How does a nanobody grip a largely helical surface where greasy methionines and exposed glycines lie beside positive charges and polar amides? That is the problem posed by this site on a GatB/YqeY domain-containing protein from the Terrabacteria group. Nothing here was tested at the bench: all structures and binding effects come from a model.

Target sequence: MEKAEQEIKILNEFLPQQLSAEELRVLVQEAVQESGASSMAEIGKVMGALMPKIRGRADGKQANQIVRELLGAE

Starting nanobody: QVQLVESGGGLVQPGGSLRLSCAASGITSDDYDMGWYRQAPGKQRELVARSFSDGGTYYADSVKGRFTISRDNDKSTVYLQMNSLKPEDTAVYYCNIEDFSGDNYGVIISWGQGTQVTVSS

Structure prediction before any mutation:
């Protein structure tokens, strides 16, 4: 029992964990702040800061949509 | 390597129309946005319109209702239909692509050479 739990823990450490929508939004907010972007003209700067943070753990199209929401689709 | 070829610029009278084209080559995924920016002499480059990878669009307030962006995904080509042109629209128009497939340290941004649009009476 203890060995099986240890093996499961080890396997989980090798698998990339997918980000929740809430976790992704936090990373998007950080990328906006890091890039200094304030408008849709600067979405590429945000994506450039964001993609390394989410590589393998979130979909780039989903991330792009959240960035558009934050940069003010208003 | 992504390459962008713009066409369709020129001289037109106020109220006229032009259609810009931008063809991209060397793209290997559909995780990219395409857009048009413009830069008038002595001014900063500004966003005009974008076509997002999911089919959405964005327009600057100064061109809404007059300009239409469209995208042919099979040809990796974006178009900008510019109607009711004004002298204020005079600028070099640049196509760009922002590829966020994740293979290239985040986002690869490529720009075209630019095409001159001049609106003059």
């Amino acid at each position: 029992m203890e060995k099986a739990e240890q093996e499961i823990k080890i396997l989980n450490e090798f698998l990339p964990q997918q980000l929740s929508a809430e976790e992704l939004r936090v990373l998007v907010q950080e990328a906006v702040q890091e890039s200094g972007a304030s408008s849709m003209a600067e979405i590429g700067k945000v994506m450039g800061a964001l993609m390394p943070k989410i590589r393998g753990r979130a979909d780039g199209k989903q991330a792009n949509q959240i960035v558009r929401e934050l940069l003010g689709a208003e | 390597q992504v390459q962008l070829v713009e066409s369709g610029g020129g001289l037109v009278q106020p109220g006229g129309s032009l259609r810009l084209s931008c063809a991209a080559s060397g793209i290997t995924s559909d995780d990219y946005d395409m857009g048009w920016y413009r830069q008038a002499p002595g001014k900063q480059r500004e966003l005009v319109a974008r076509s997002f990878s999911d089919g959405g669009t964005y327009y600057a307030d100064s061109v809404k209702g007059r300009f239409t962006i469209s995208r042919d995904n099979d040809k990796s080509t974006v178009y900008l239909q510019m109607n009711s042109l004004k002298p204020e629209d005079t600028a070099v128009y640049y196509c760009n692509i922002e590829d966020f497939s994740g293979d290239n340290y985040g986002v690869i941004i490529s720009w075209g050479q630019g095409t001159q649009v001049t609106v003059s009476s």

Numbering runs sequentially along each chain, without an antibody numbering scheme. Target residues are labelled as such, and all others belong to the nanobody, whose binding loops are CDR1, CDR2 and CDR3. Each mutant is built from and compared with the reference, the best design so far, which is initially the starting nanobody.

## Mutant 1

What happens when CDR3 receives G102M and G106W?

Prediction: Computed binding goes down, and the reference stays. Both glycines only graze the target, near its M51. M102 also makes just glancing contact, and W106 finds no lasting partner. The added bulk may cost the loop flexibility while burying little surface.

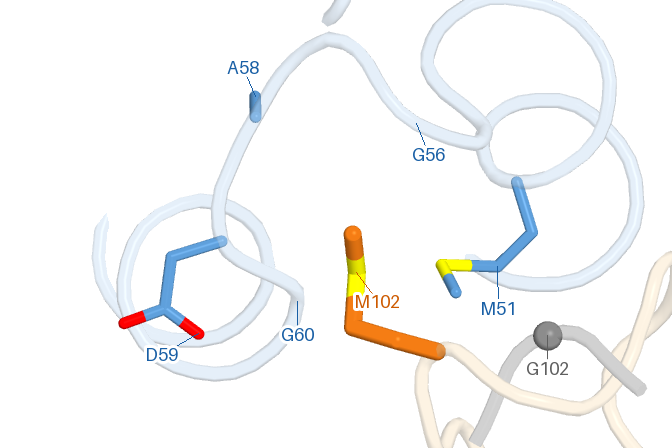
G102M near target M51, G56 and G60, with the old side chain gray, the new one orange and target residues blue. The close-ups each come from a single predicted structure, whose polar contacts are dashed; the text counts only contacts that most of the models share.

## Mutant 2

How do D31R and D33G in CDR1 affect the complex?

Prediction: Predicted binding is far weaker. In the reference, D31 rests against target K61 and D33 hydrogen-bonds to target N64. The mutant cannot be placed reliably, so its contacts are unknown, but arginine could repel the lysine, and glycine has no side chain to bond with.

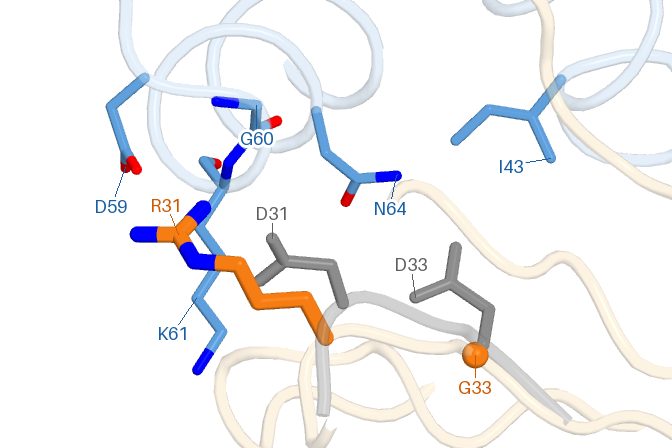
D31R and D33G, overlaid on the reference pose, near target K61 and N64.

## Mutant 3

What follows from D33N in CDR1 with R50K in CDR2?

Prediction: Predicted affinity is essentially unchanged, so neither mutation is kept. N33 preserves the hydrogen bond to target N64, suggesting that this bond needs no charge, and K50 lies against target I43 as arginine does. Elsewhere, new packing by F52 and E98 may offset the hydrogen bonds lost by D54 and E98.

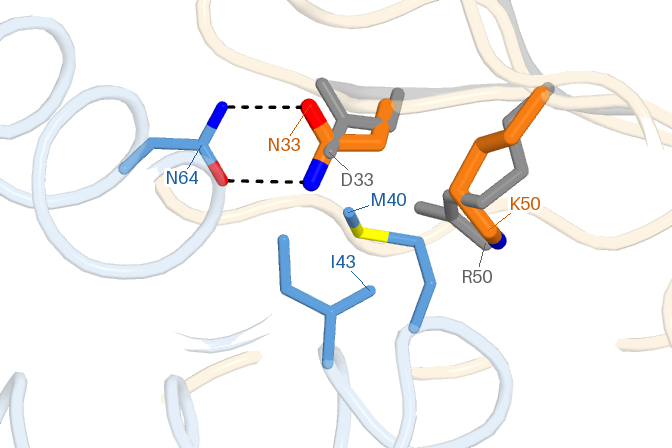
D33N and R50K with target M40, I43 and N64.

## Mutant 4

What do Y105F and V107A in CDR3 do?

Prediction: The modelled interaction gets much weaker, with no dependable binding arrangement. Y105 only brushes target P52 in the reference, whereas V107 sits against target M47 and G48. Shrinking that valine plausibly leaves a gap, though the two mutations are not tested apart.

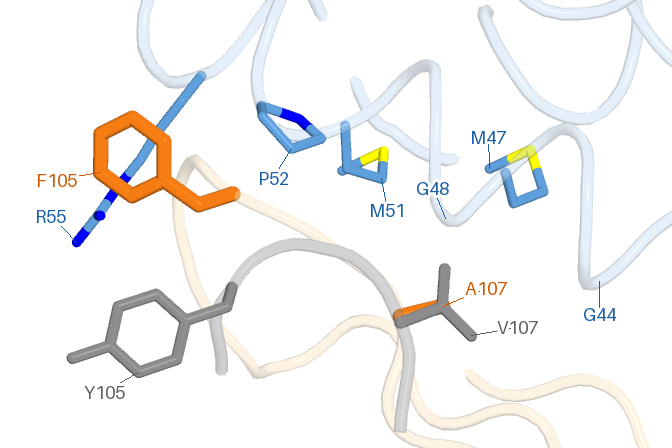
Y105F and V107A, overlaid on the reference pose, near target M47, G48 and P52.

## Mutant 5

How does the nanobody respond to D33E in CDR1 and Y58D in CDR2?

Prediction: This pair is expected to hurt badly, and the pose becomes uncertain. Glutamate may be too long to reproduce the bond from D33 to target N64. Aspartate at 58 puts a charge where an aromatic ring covers the nonpolar target M40.

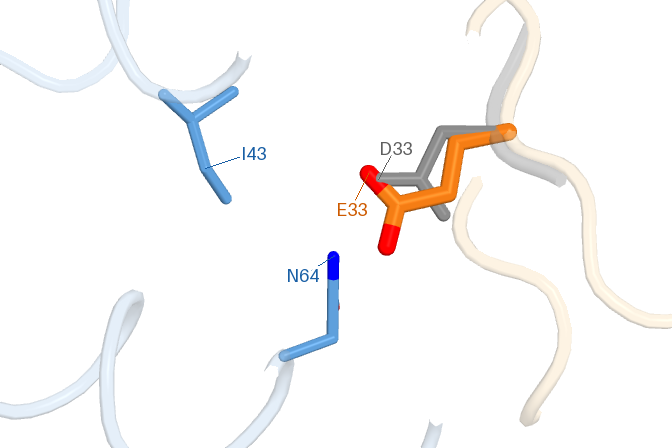
D33E, overlaid on the reference pose, near target I43 and N64.

## Mutant 6

What is the effect of Y58V in CDR2 with F100L in CDR3?

Prediction: Computed binding drops sharply, and the model cannot settle on a complex. In the reference, Y58 covers target M40, while F100 spans target M47, M51, G60, K61 and N64. Both replacements are hydrophobic, but they probably lack the reach and flat faces of the rings.

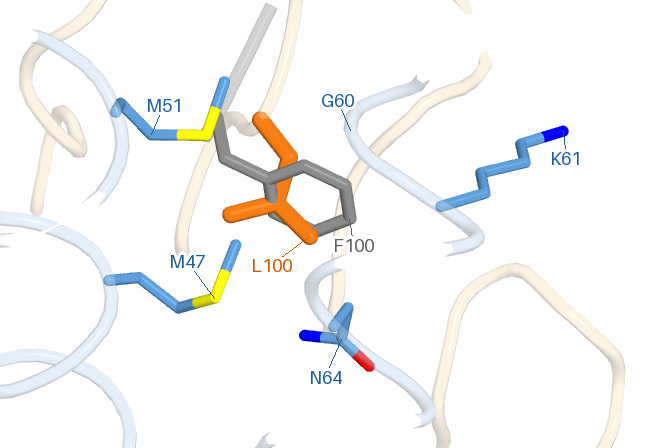
F100L, overlaid on the reference pose, among target M47, M51, K61 and N64.

## Mutant 7

Where do G56N and Y58T in CDR2 take the design?

Prediction: Predicted affinity decreases greatly, leaving no trustworthy pose. G56 is only just within reach of target R68, and asparagine might strain the loop there. Threonine keeps a hydroxyl at 58 but gives up the ring that meets target M40.

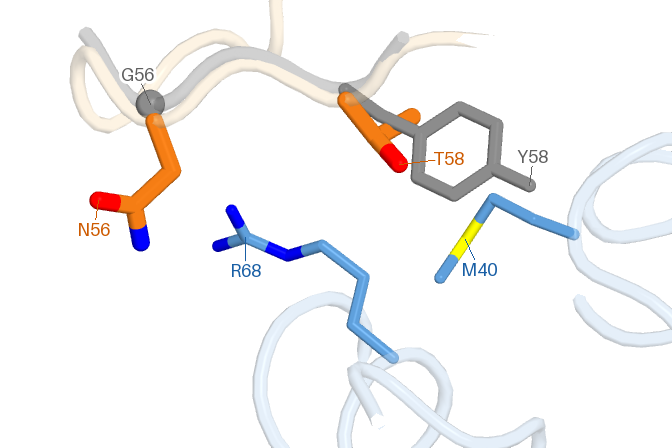
G56N and Y58T, overlaid on the reference pose, near target M40 and R68.

## Mutant 8

What comes of D30Y in CDR1 and D54I in CDR2?

Prediction: Predicted binding is much weaker, and the mutant's placement is doubtful. D30 forms a salt bridge with target K61, while D54 forms one with target R68 and hydrogen-bonds to target Q65. Neither replacement is charged, so the likely cost is leaving those basic residues without their partners.

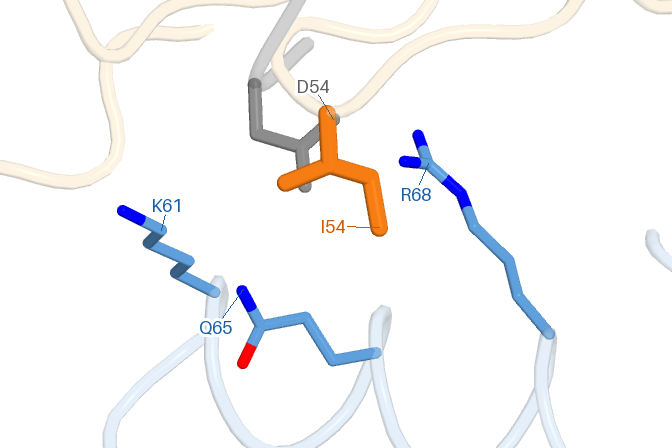
D54I near target K61, Q65 and R68.

## Mutant 9

How do F52Y in CDR2 and I109T in CDR3 fare?

Prediction: The modelled interaction weakens severely, and no clear pose emerges. F52 nestles against target M40 and R68, and I109 lies over target G44. Each mutation brings a hydroxyl to a packed surface, where it may shed water without finding a new bonding partner.

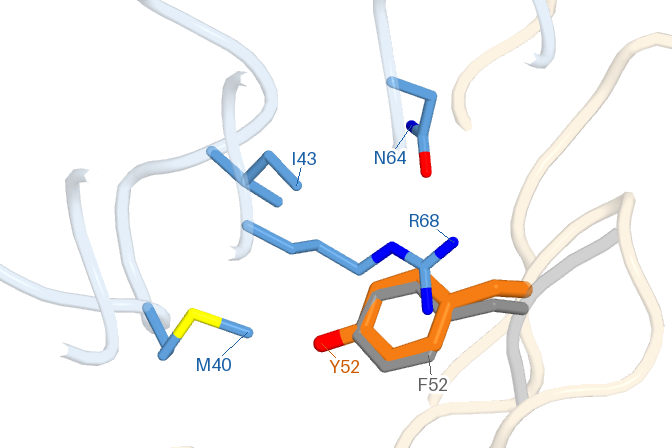
F52Y among target M40, I43, N64 and R68.

## Mutant 10

What results from G56D and Y58A in CDR2?

Prediction: Computed binding goes down steeply, without a credible docked structure. Aspartate at 56 could in principle attract the nearby target R68, but alanine removes the ring that covers target M40. Every mutant so far lacking Y58 does poorly, which points to that ring, although a second mutation is always present.

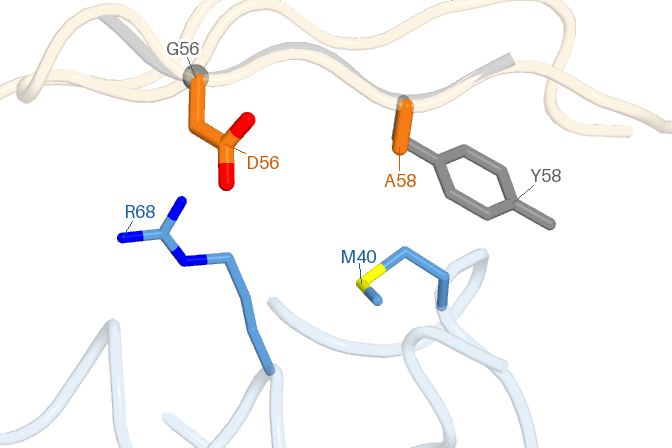
G56D and Y58A, overlaid on the reference pose, near target M40 and R68.

## Mutant 11

What happens with S53F in CDR2 and G102D in CDR3?

Prediction: Predicted binding is stronger, and this mutant becomes the reference. Where serine only skims target K61, F53 lies against target K61, N64 and Q65. Even polar side chains have carbon stretches that a ring can cover, which probably explains the gain. D102 remains peripheral, near target M51 and R55, and framework Y37 loses its packing against target A41.

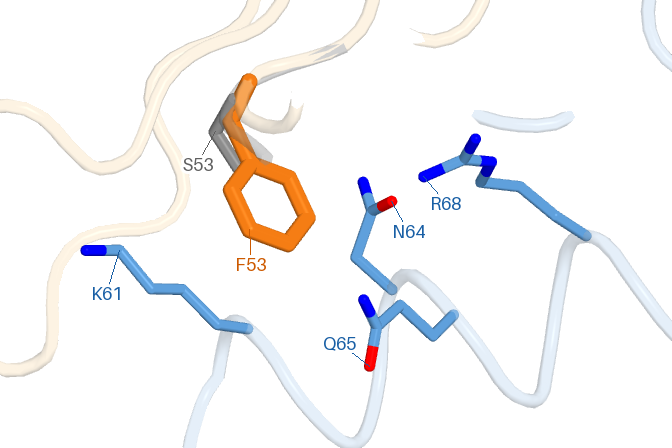
S53F beside target K61, N64, Q65 and R68.

## Mutant 12

How does the design respond to E98I and Y105G in CDR3?

Prediction: Predicted affinity increases, and both mutations enter the reference. By now E98 makes only light contact with target I43 and G44. I98 fits against both and reaches target M47, plausibly because this nonpolar patch suits a hydrocarbon better than a charge. G105 gives up most of the tyrosine's contact with target R55. Meanwhile Y37 regains its packing on target A41, and V107 reaches target M51.

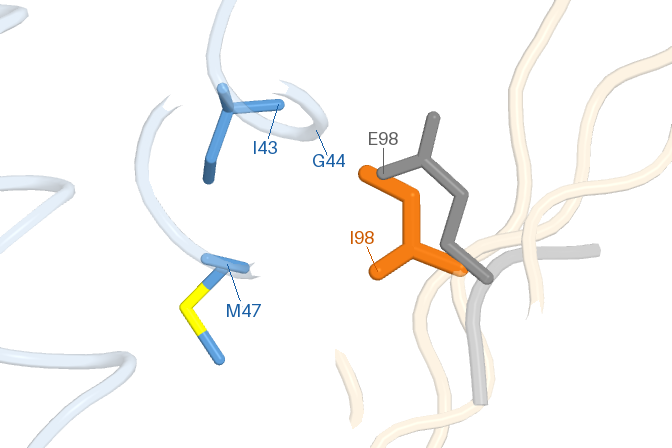
E98I beside target I43, G44 and M47.

## Mutant 13

What do D33Y in CDR1 and I98M in CDR3 do?

Prediction: They are expected to hurt greatly, and the pose is unreliable. Tyrosine may be too large for the spot where D33 bonds to target N64. Methionine stays nonpolar but may fit target I43, G44 and M47 less snugly than branched isoleucine.

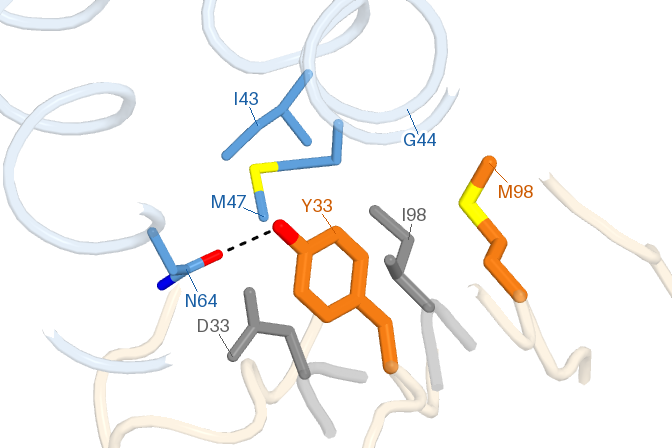
D33Y and I98M near target I43, G44, M47 and N64.

## Mutant 14

What follows from F52Y and F53I in CDR2?

Prediction: Computed binding falls a long way. Y52 still touches target M40 and R68, while I53 keeps target K61 and N64 but no longer reaches target Q65. D54 loses its bond to target Q65, D31 slips off target K61, and I98 leaves target M47, although N104 gains a backbone hydrogen bond to target R55. These shifts suggest a poorer overall fit, but do not fully explain so large a drop.

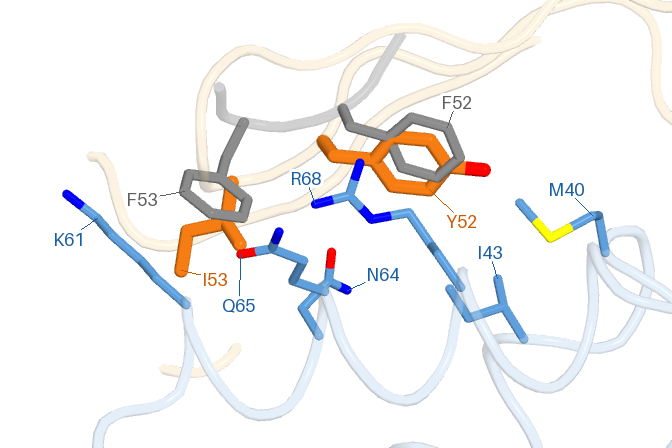
F52Y and F53I among target M40, K61, N64, Q65 and R68.

## Mutant 15

What is the effect of F53S in CDR2 with I98N in CDR3?

Prediction: The modelled interaction gets weaker. S53 holds on to target K61 but loses target N64 and Q65. N98 only grazes target I43 and G44 and misses target M47. This supports the value of nonpolar bulk at these positions without separating their contributions.

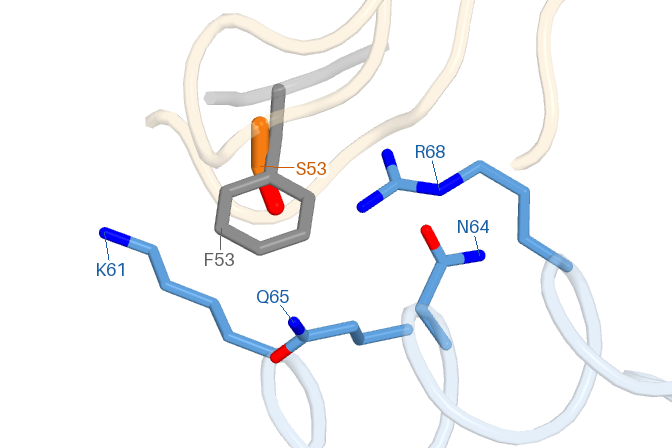
F53S beside target K61, N64 and Q65.

## Mutant 16

How do D33Y in CDR1 and Y58L in CDR2 fare?

Prediction: Predicted affinity decreases sharply, and the model finds no convincing placement. Tyrosine again replaces the small partner of target N64, while leucine replaces the ring over target M40. Crowding at the first site or thinner coverage at the second could be responsible.

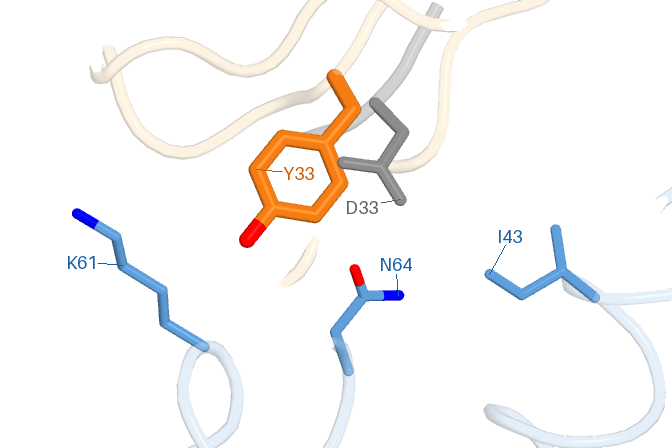
D33Y near target I43, K61 and N64.

## Mutant 17

What comes of R50M in CDR2 and F100W in CDR3?

Prediction: Computed binding goes up, making this the new reference. In the preceding reference, F100 contacts target M47, G60, K61 and N64. The larger W100 keeps these and also reaches target M51. M50 touches target I43 more lightly than arginine does, but removes a charge beside that nonpolar residue. Either change could help, and D31 no longer packs against target K61.

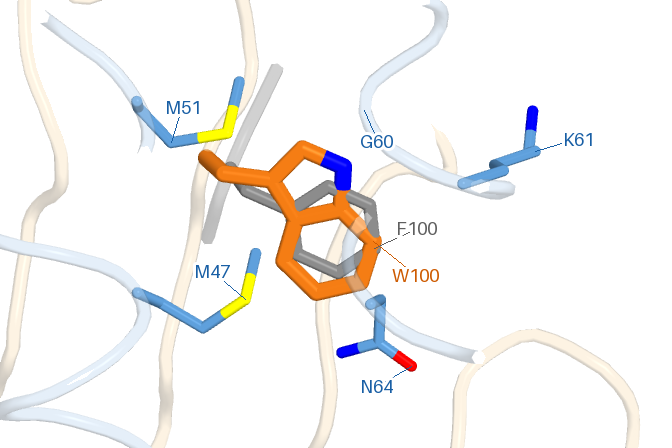
F100W among target M47, M51, G60, K61 and N64.

## What this target wants

Mutant 17 is the best design overall, with a confidently modelled interface and far stronger predicted binding than the start. It carries R50M, S53F, E98I, F100W, G102D and Y105G.

Final nanobody: QVQLVESGGGLVQPGGSLRLSCAASGITSDDYDMGWYRQAPGKQRELVAMSFFDGGTYYADSVKGRFTISRDNDKSTVYLQMNSLKPEDTAVYYCNIIDWSDDNGGVIISWGQGTQVTVSS

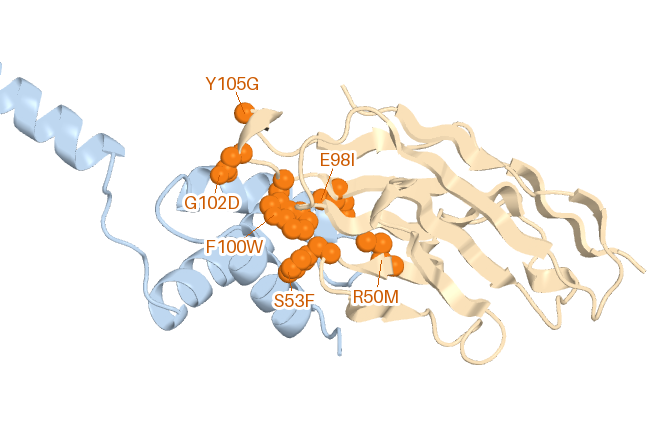
The final complex, with the target pale blue, the nanobody pale orange and side chains that differ from the start as orange spheres.

The predictions favor broad nonpolar coverage bordered by well-placed polar partners, though mutations come in pairs, so individual preferences are inferences. Aromatic rings carry much of the interface: F52 and Y58 on target M40, F53 across target K61, N64 and Q65, and W100 reaching from target M47 and M51 to K61. Branched hydrophobic residues suit the helix with exposed glycines, with I98 and I109 over target G44 and V107 over target G48. Framework Y37 and L47 hold the loop around target A41.

On the polar side, the predictions favor acids at 30 and 31 for target K61 and at 54 for target R68, with a short hydrogen-bonding aspartate or asparagine at 33 for target N64. They argue against losing those partners, shrinking the rings at 53, 58 or 100, adding polarity at 52, 98 or 109, and placing bulk where it finds nothing to rest on.